Sequence variants of a nanobody designed against ParA

The target is chromosome partitioning protein ParA from Alphaproteobacteria.

Target sequence: MAVISVCSTKGGVGKTTLVICLADAYARQGGSVAIIDADPNGHVVTWRERAGEGGQVDVIGGVTQANILDRISEAAARYSIVFVDLEGAASQAVTYAIAESDLVLIPSKVSGMDLQEVFRTYEVVQRAEKMLKRRIPARVVLTQMSPLQSRVAAHARAEIQTASIPVLQTEVIQRAAYQALHFTGLSPSAPDGDAKAAREVGATLEELLAVLAEQQQAA

Starting nanobody, numbered sequentially: QVQLVESGGGLVQAGGSLRLSCAASGFTSILFIIGWYRQAPGKQRELVAAILSYGITRYADFVEGRFTISRGNAKNTVYLQMNSLSVEDTAVYYCATNNLLPASPNYRYWGQGTQVTVSS

In silico complex, binder last:
Amino acid sequence: MAVISVCSTKGGVGKTTLVICLADAYARQGGSVAIIDADPNGHVVTWRERAGEGGQVDVIGGVTQANILDRISEAAARYSIVFVDLEGAASQAVTYAIAESDLVLIPSKVSGMDLQEVFRTYEVVQRAEKMLKRRIPARVVLTQMSPLQSRVAAHARAEIQTASIPVLQTEVIQRAAYQALHFTGLSPSAPDGDAKAAREVGATLEELLAVLAEQQQAA
Amino acid sequence: QVQLVESGGGLVQAGGSLRLSCAASGFTSILFIIGWYRQAPGKQRELVAAILSYGITRYADFVEGRFTISRGNAKNTVYLQMNSLSVEDTAVYYCATNNLLPASPNYRYWGQGTQVTVSS
């Protein structure tokens, strides 16, 4: 059982899409998975509705600061992986979700302003670690990458590493398939999905699973 | 059934090199992680290196750039190139895989192990 909180202080750019894609990829490989939609806008719930009743990912909506701990606990008892989709970094809901997490995933683009938000989000994780006197693993994932920005991506990665913040080797490229997901309900991992997007999602999921497996071994 | 067969262990002088091989079969999913673990007498088994199905590699801190994990052309064979060996590297080395999917609990499958002995 693993709880993965997905946190970004900058609004919804790639975070919700990534959560949906990772969860759907896990489900299509036979894994039991739920998403706790803690974003007031309900984008994951909307996606679930458009994907139809044949979907393999359960979505838990109606999540508030008052109930989020109970929702996480209930889902962790029922699913192998629980993703928590969070908006912002400073709310008490975010702090509660991080406190219950086995891994915190921090999606980020590569601009200087995006990196400042990574540092802020990582500070929230560090504060929770200090309060709870336990380690809470965190990983940055670079998202909405362009093949034409390889130098900018390398600089951003070096800057994150200089701050001693772990960053995933996998990156998520900006693709129309990700943008279309919220209109069509079609995930890249579906049989007729975009093969390049599906490969990126699969690689990212596998890297996350490897981090979780290492943490469970250390425990 | 997943099967793992290690080879390439043996006796080597400090500073020397060995290449371990793991032949793996029986995978049902592309998400299998294949890795090398080691266990010295009286110590717990520990990760040395892992390679993911998409080619991403991970190393334990104690490797310090001395070892390289790779896949063979057939993708069912994983190698561990061990350079600059020291007596602290003496252990039984195990090839292992981890099925991180689905309704069943995650399982780790192990080979029988191959002895690596580093003499000073």

All structures and binding effects described here are predictions from computed models, not measurements.

When L to V at position 31 and I to W at position 33 are introduced into the starting binder, the first parent, predicted binding declines. In the parent's CDR1, L31 rests against target Q29 and I33 against target A210. The variant cannot be placed reliably on the target. Valine may be too short or tryptophan too bulky, but their effects are not separated.

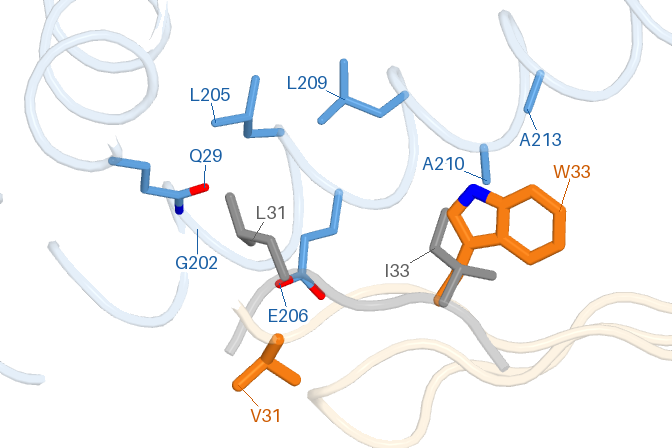
Positions 31 (L to V) and 33 (I to W), with old side chains gray, new ones orange, and target residues including Q29 and A210 blue. Dashes in these pictures mark polar contacts in a single prediction; the text follows the consensus of the predictions, so the two can differ.

Under P to L at position 102 and A to L at position 103, predicted affinity moves upward. In CDR3, position 102 gives up a marginal contact with target S80, while position 103, previously without a steady partner, now meets target M1, S80 and I81. The longer side chain plausibly covers nonpolar surface that alanine cannot reach. Binder L101 also gains a backbone hydrogen bond to target Y26. This design becomes the parent.

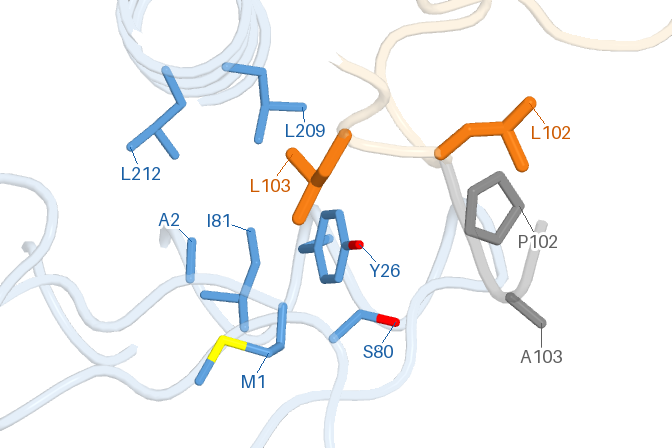
Positions 102 (P to L) and 103 (A to L) near target M1, S80 and I81, with the old binder overlaid on the new pose.

After L to N at position 52 and L to R at position 100, the modelled interface is plausibly far less stable. The parent's L52 lies against target E206 and A210, and its L100 against target E206 and L209. No dependable pose emerges, perhaps because polar and charged groups suit the nonpolar patch at target L209 and A210 poorly.

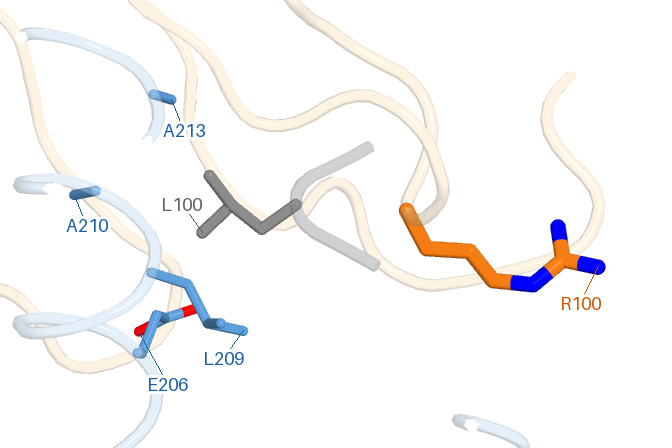
L to R at position 100, overlaid on the parent's pose near target E206, L209 and A210.

The next design combines Y to N at position 54, R to E at position 58 and N to P at position 106, and its predicted binding is far weaker than the parent's. Binder Y54 had covered target R199, G202, A203 and E206, R58 had formed a salt bridge with target E214, and N106 had only grazed target Q217. The variant's placement is uncertain, so lost aromatic packing and repulsion between glutamates remain only possible causes.

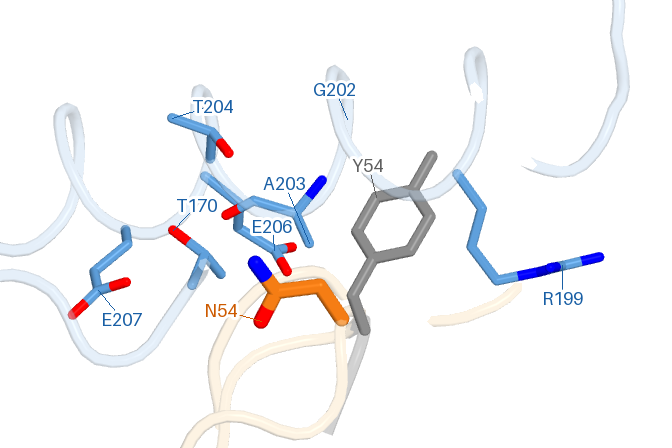
Y to N at position 54, overlaid on the parent's pose near target R199, G202, A203 and E206.

After S to D at position 53 and Y to F at position 54, predicted binding deteriorates sharply. The parent's S53 holds target E206 through side-chain and backbone hydrogen bonds, and its Y54 also bonds to E206 through backbone. The variant has no reliable binding mode. Aspartate would bring a negative charge beside that glutamate, although loss of the tyrosine hydroxyl may also matter.

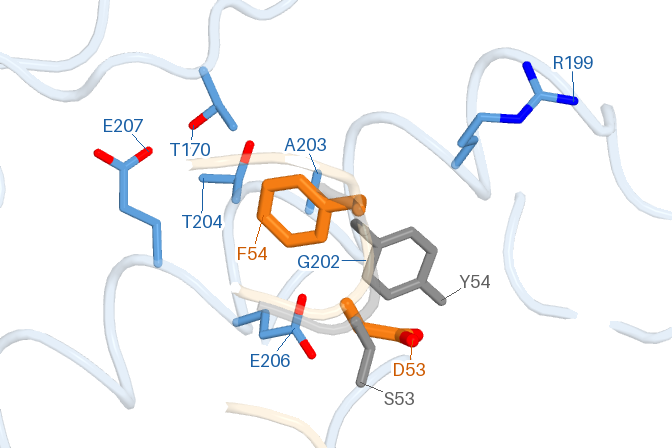
Positions 53 (S to D) and 54 (Y to F), overlaid on the parent's pose near target R199, A203 and E206.

When S to Y at position 53 and L to H at position 100 are introduced, predicted binding declines steeply. The model no longer places the binder with confidence. Tyrosine may crowd the space where serine bonds to target E206, and histidine is a more polar partner than leucine for target L209.

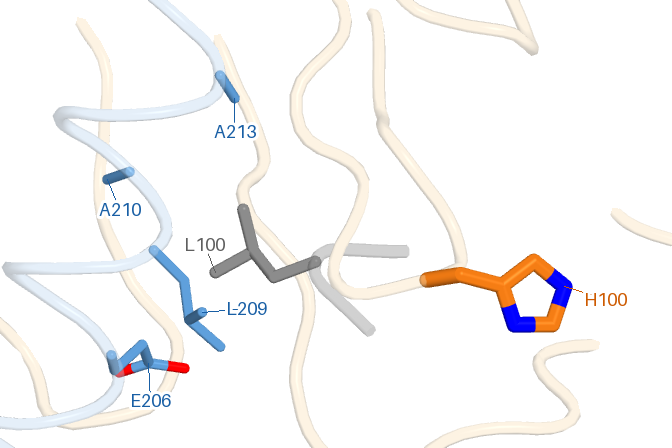
L to H at position 100, overlaid on the parent's pose near target E206, L209 and A210.

Under L to W at position 101 and N to G at position 106, predicted affinity hardly moves. Binder W101 keeps leucine's contacts with target Y26 and Q29 and extends to target L205, while position 106 stays peripheral. Losses elsewhere, including binder P105 against target Q216, may offset the added packing. The parent is retained.

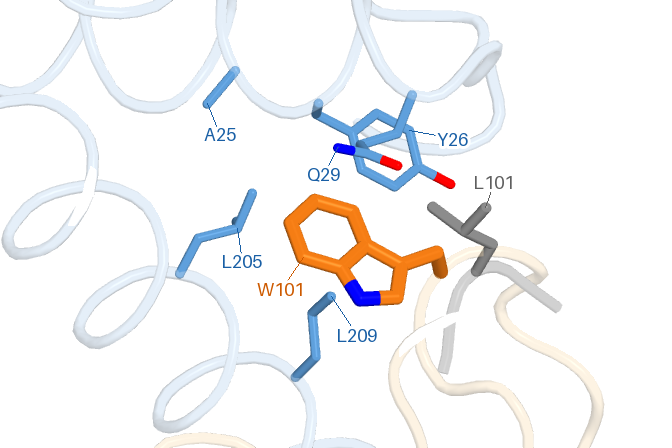
L to W at position 101, with target Y26, Q29 and L205.

After R to Y at position 58 and P to Q at position 105, the modelled interface is plausibly as stable as before. Binder Y58 trades the salt bridge with target E214 for glancing contacts, and position 105 shifts from target Q216 to Q217. The salt bridge therefore appears dispensable in this combination. Neither change is kept.

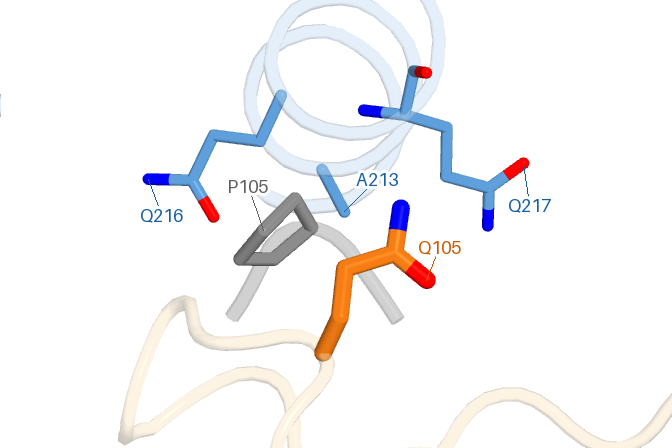
P to Q at position 105, with target A213, Q216 and Q217.

For the design with Y to R at position 54, T to I at position 57 and S to T at position 104, predicted binding is much weaker than the parent's. Binder T57 had made a backbone hydrogen bond to target Q169, and S104 had only skimmed the target. No trustworthy pose results. Replacing the ring of binder Y54 with a positive charge near target R199 is a plausible but unisolated cause.

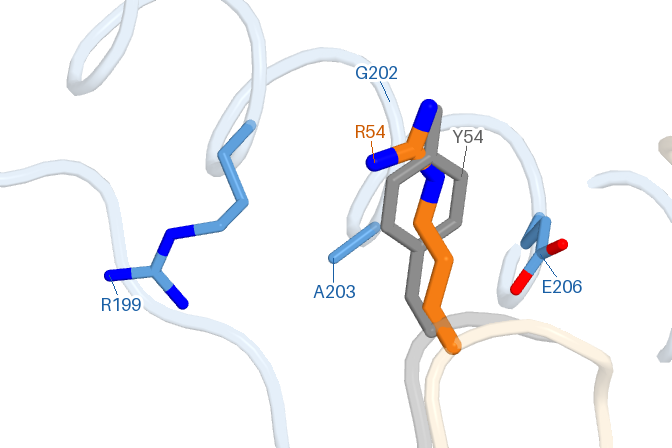
Y to R at position 54, with target R199, G202, A203 and E206.

After I to L at position 56, predicted binding remains comparable. Both isomers lie against target Q169, with leucine meeting target E207 in place of T170. Side-chain branching seems to matter little here, and the parent stands.

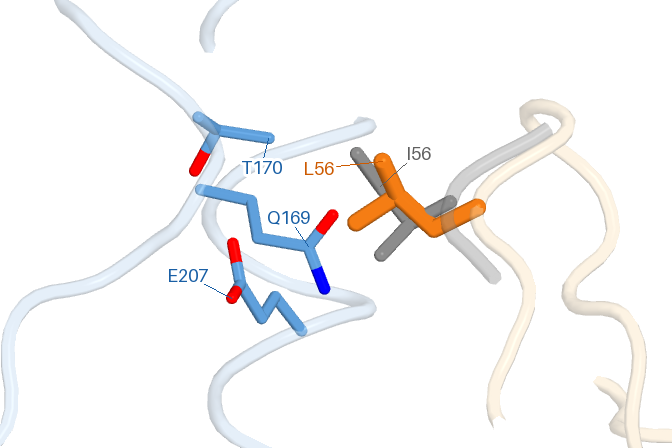
I to L at position 56, with target Q169, T170 and E207.

When L to F at position 31, F to T at position 32 and S to R at position 53 are introduced, predicted binding holds steady. Binder F31 adds target G202, L205 and L209 to leucine's contacts with Q29 and E206. Position 32 still only brushes target E206, and binder R53 keeps the backbone hydrogen bond to E206 but loses serine's side-chain bond. A gain and a loss may cancel, and the parent is unchanged.

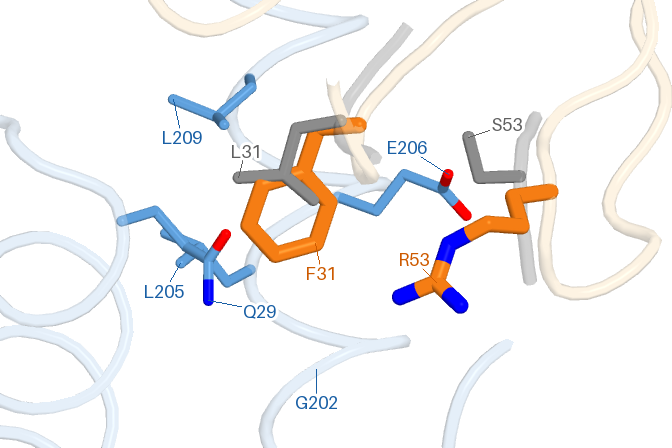
Positions 31 (L to F) and 53 (S to R), with target Q29, L205, E206 and L209.

Under L to F at position 31 alone, predicted affinity moves upward. The ring again reaches beyond target Q29 and E206 to G202, L205 and L209, probably covering this largely nonpolar helical surface more fully than leucine. This suggests that the accompanying changes masked its benefit in the previous design. Binder F31 is carried forward.

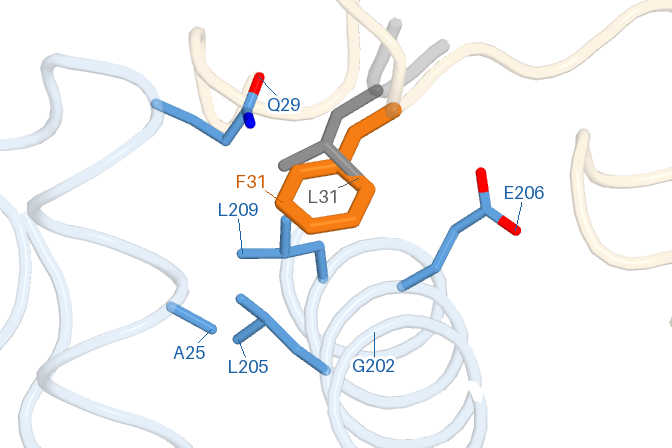
L to F at position 31, with target Q29, G202, L205, E206 and L209.

After F to Y at position 32, L to I at position 103 and N to S at position 106, the modelled interface is plausibly more stable. Binder Y32 forms a backbone hydrogen bond to target E206, which phenylalanine only grazed. Binder I103 retains target M1 and I81 but releases S80 and L212, and S106 lightly meets target Q217. The new bond may contribute, although no change is tested alone. All three enter the parent.

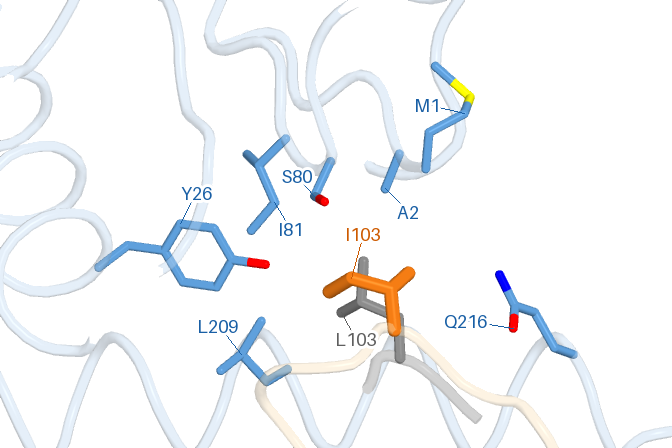
L to I at position 103, with target M1, S80 and I81.

With F to V at position 31 and Y to G at position 54, predicted binding is far weaker than the parent's. The changes remove two rings that together cover the target helix from R199 to L209, and the binder finds no convincing placement. Valine and glycine are probably too small to replace that packing.

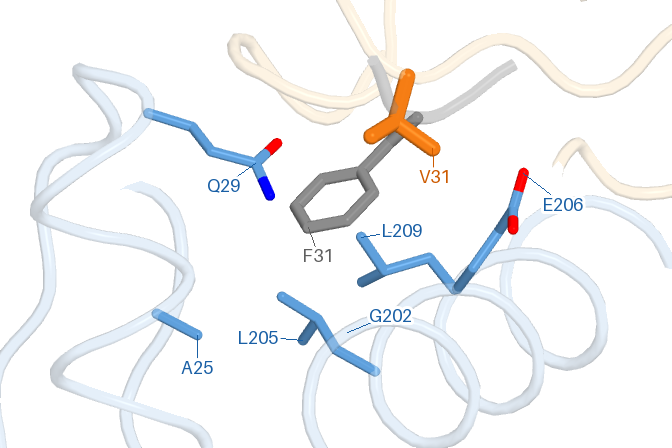
F to V at position 31, with target Q29, G202, L205 and L209.

After Y to F at position 54 and L to Y at position 100, predicted binding deteriorates greatly. The pose is again unresolved. Tyrosine may be too large for the place of binder L100 against target L209 and A210. However, both designs containing F54 fare badly, so the hydroxyl of binder Y54 may have a role that its contacts do not explain.

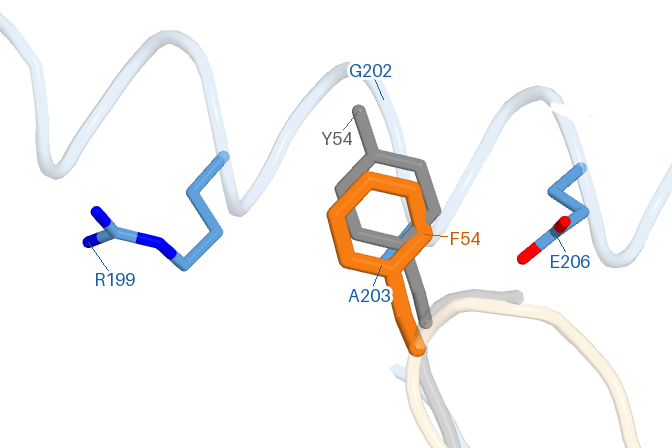
Y to F at position 54, with target R199, G202, A203 and E206.

When I to S at position 30 and L to G at position 52 are introduced, predicted binding declines. Binder S30 exchanges packing against target Q29 for a backbone hydrogen bond. Binder G52 scarcely reaches target E206, whereas leucine covered E206, E207 and A210, and the bond from binder Y32 to E206 disappears. New contacts elsewhere, including a hydrogen bond from binder R108 to target Q217, apparently do not compensate.

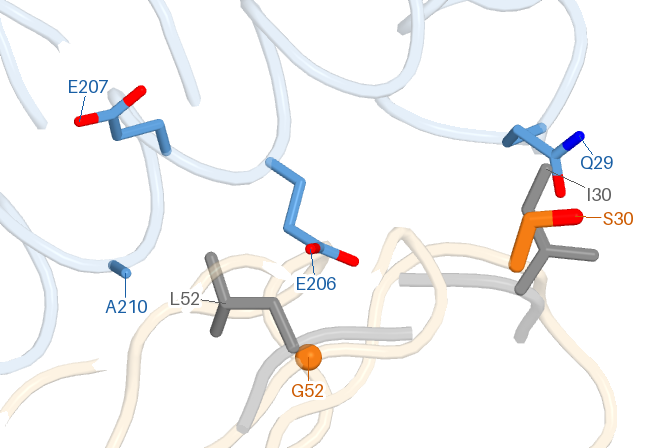
Positions 30 (I to S) and 52 (L to G), with target Q29, E206, E207 and A210.

Under S to R at position 53 alone, predicted affinity moves far downward. Arginine keeps the backbone hydrogen bond to target E206 but loses serine's side-chain bond and, despite its charge, forms no salt bridge. Binder Y32 also loses its bond to E206. The site seems to need a small hydrogen-bond donor more than an opposite charge.

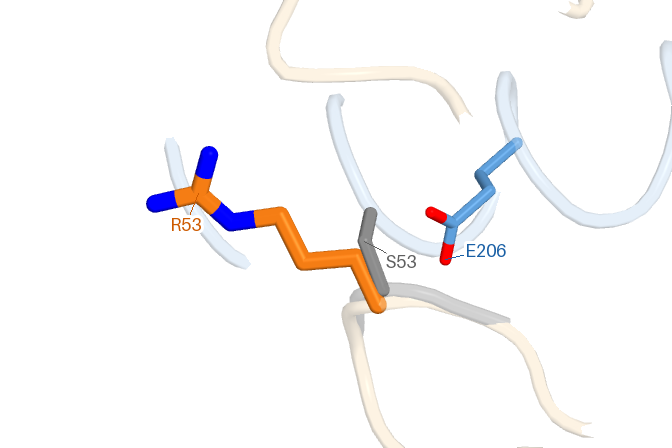
S to R at position 53, with target E206.

After I to T at position 56 and R to K at position 58, the modelled interface is plausibly more stable. Binder T56 stays against target Q169 but leaves T170 and E207, while K58 preserves the salt bridge with target E214. Threonine may suit these polar surroundings better, but the contacts do not explain the gain. Both changes are kept.

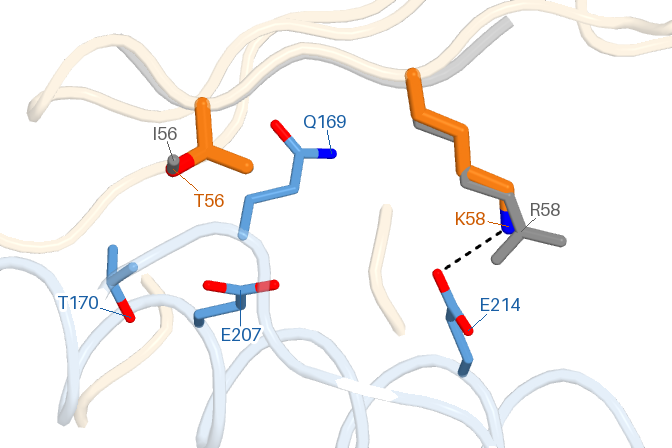
Positions 56 (I to T) and 58 (R to K), with target Q169, T170, E207 and E214.

This last design is the best overall, with a confidently modelled interface and far stronger predicted binding than the start. It differs from the start in carrying F31, Y32, T56, K58, L102, I103 and S106.

Final sequence: QVQLVESGGGLVQAGGSLRLSCAASGFTSIFYIIGWYRQAPGKQRELVAAILSYGTTKYADFVEGRFTISRGNAKNTVYLQMNSLSVEDTAVYYCATNNLLLISPSYRYWGQGTQVTVSS

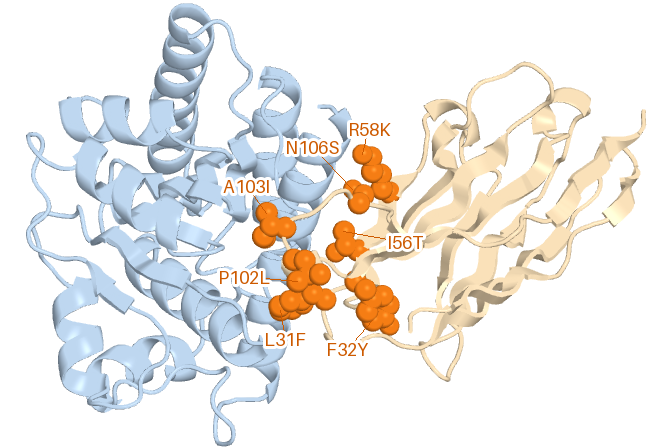
The final complex, with the target pale blue, the binder pale orange, and side chains that differ from the start as orange spheres.

The predictions favor a binder that surrounds target E206 with hydrogen bonds and covers the helix on either side of it. Binder Y32, S53 and Y54 supply the bonds, with a small hydroxyl side chain preferred at position 53. Binder F31, the only change shown to help on its own, and Y54 provide aromatic cover, while L52 and L100 lie over the patch at target L209 and A210. In CDR3, leucine or tryptophan at position 101 serves against target Y26, and a larger aliphatic residue at position 103 reaches target I81. Binder positions 56 and 58 are more tolerant, with threonine and lysine the best pair tried.

The predictions disfavor arginine at binder position 53. On the less direct evidence of combined changes, they also disfavor acidic or aromatic residues there, any tested replacement of Y54 or L100, valine at position 31, tryptophan at position 33, and small or polar residues at position 52.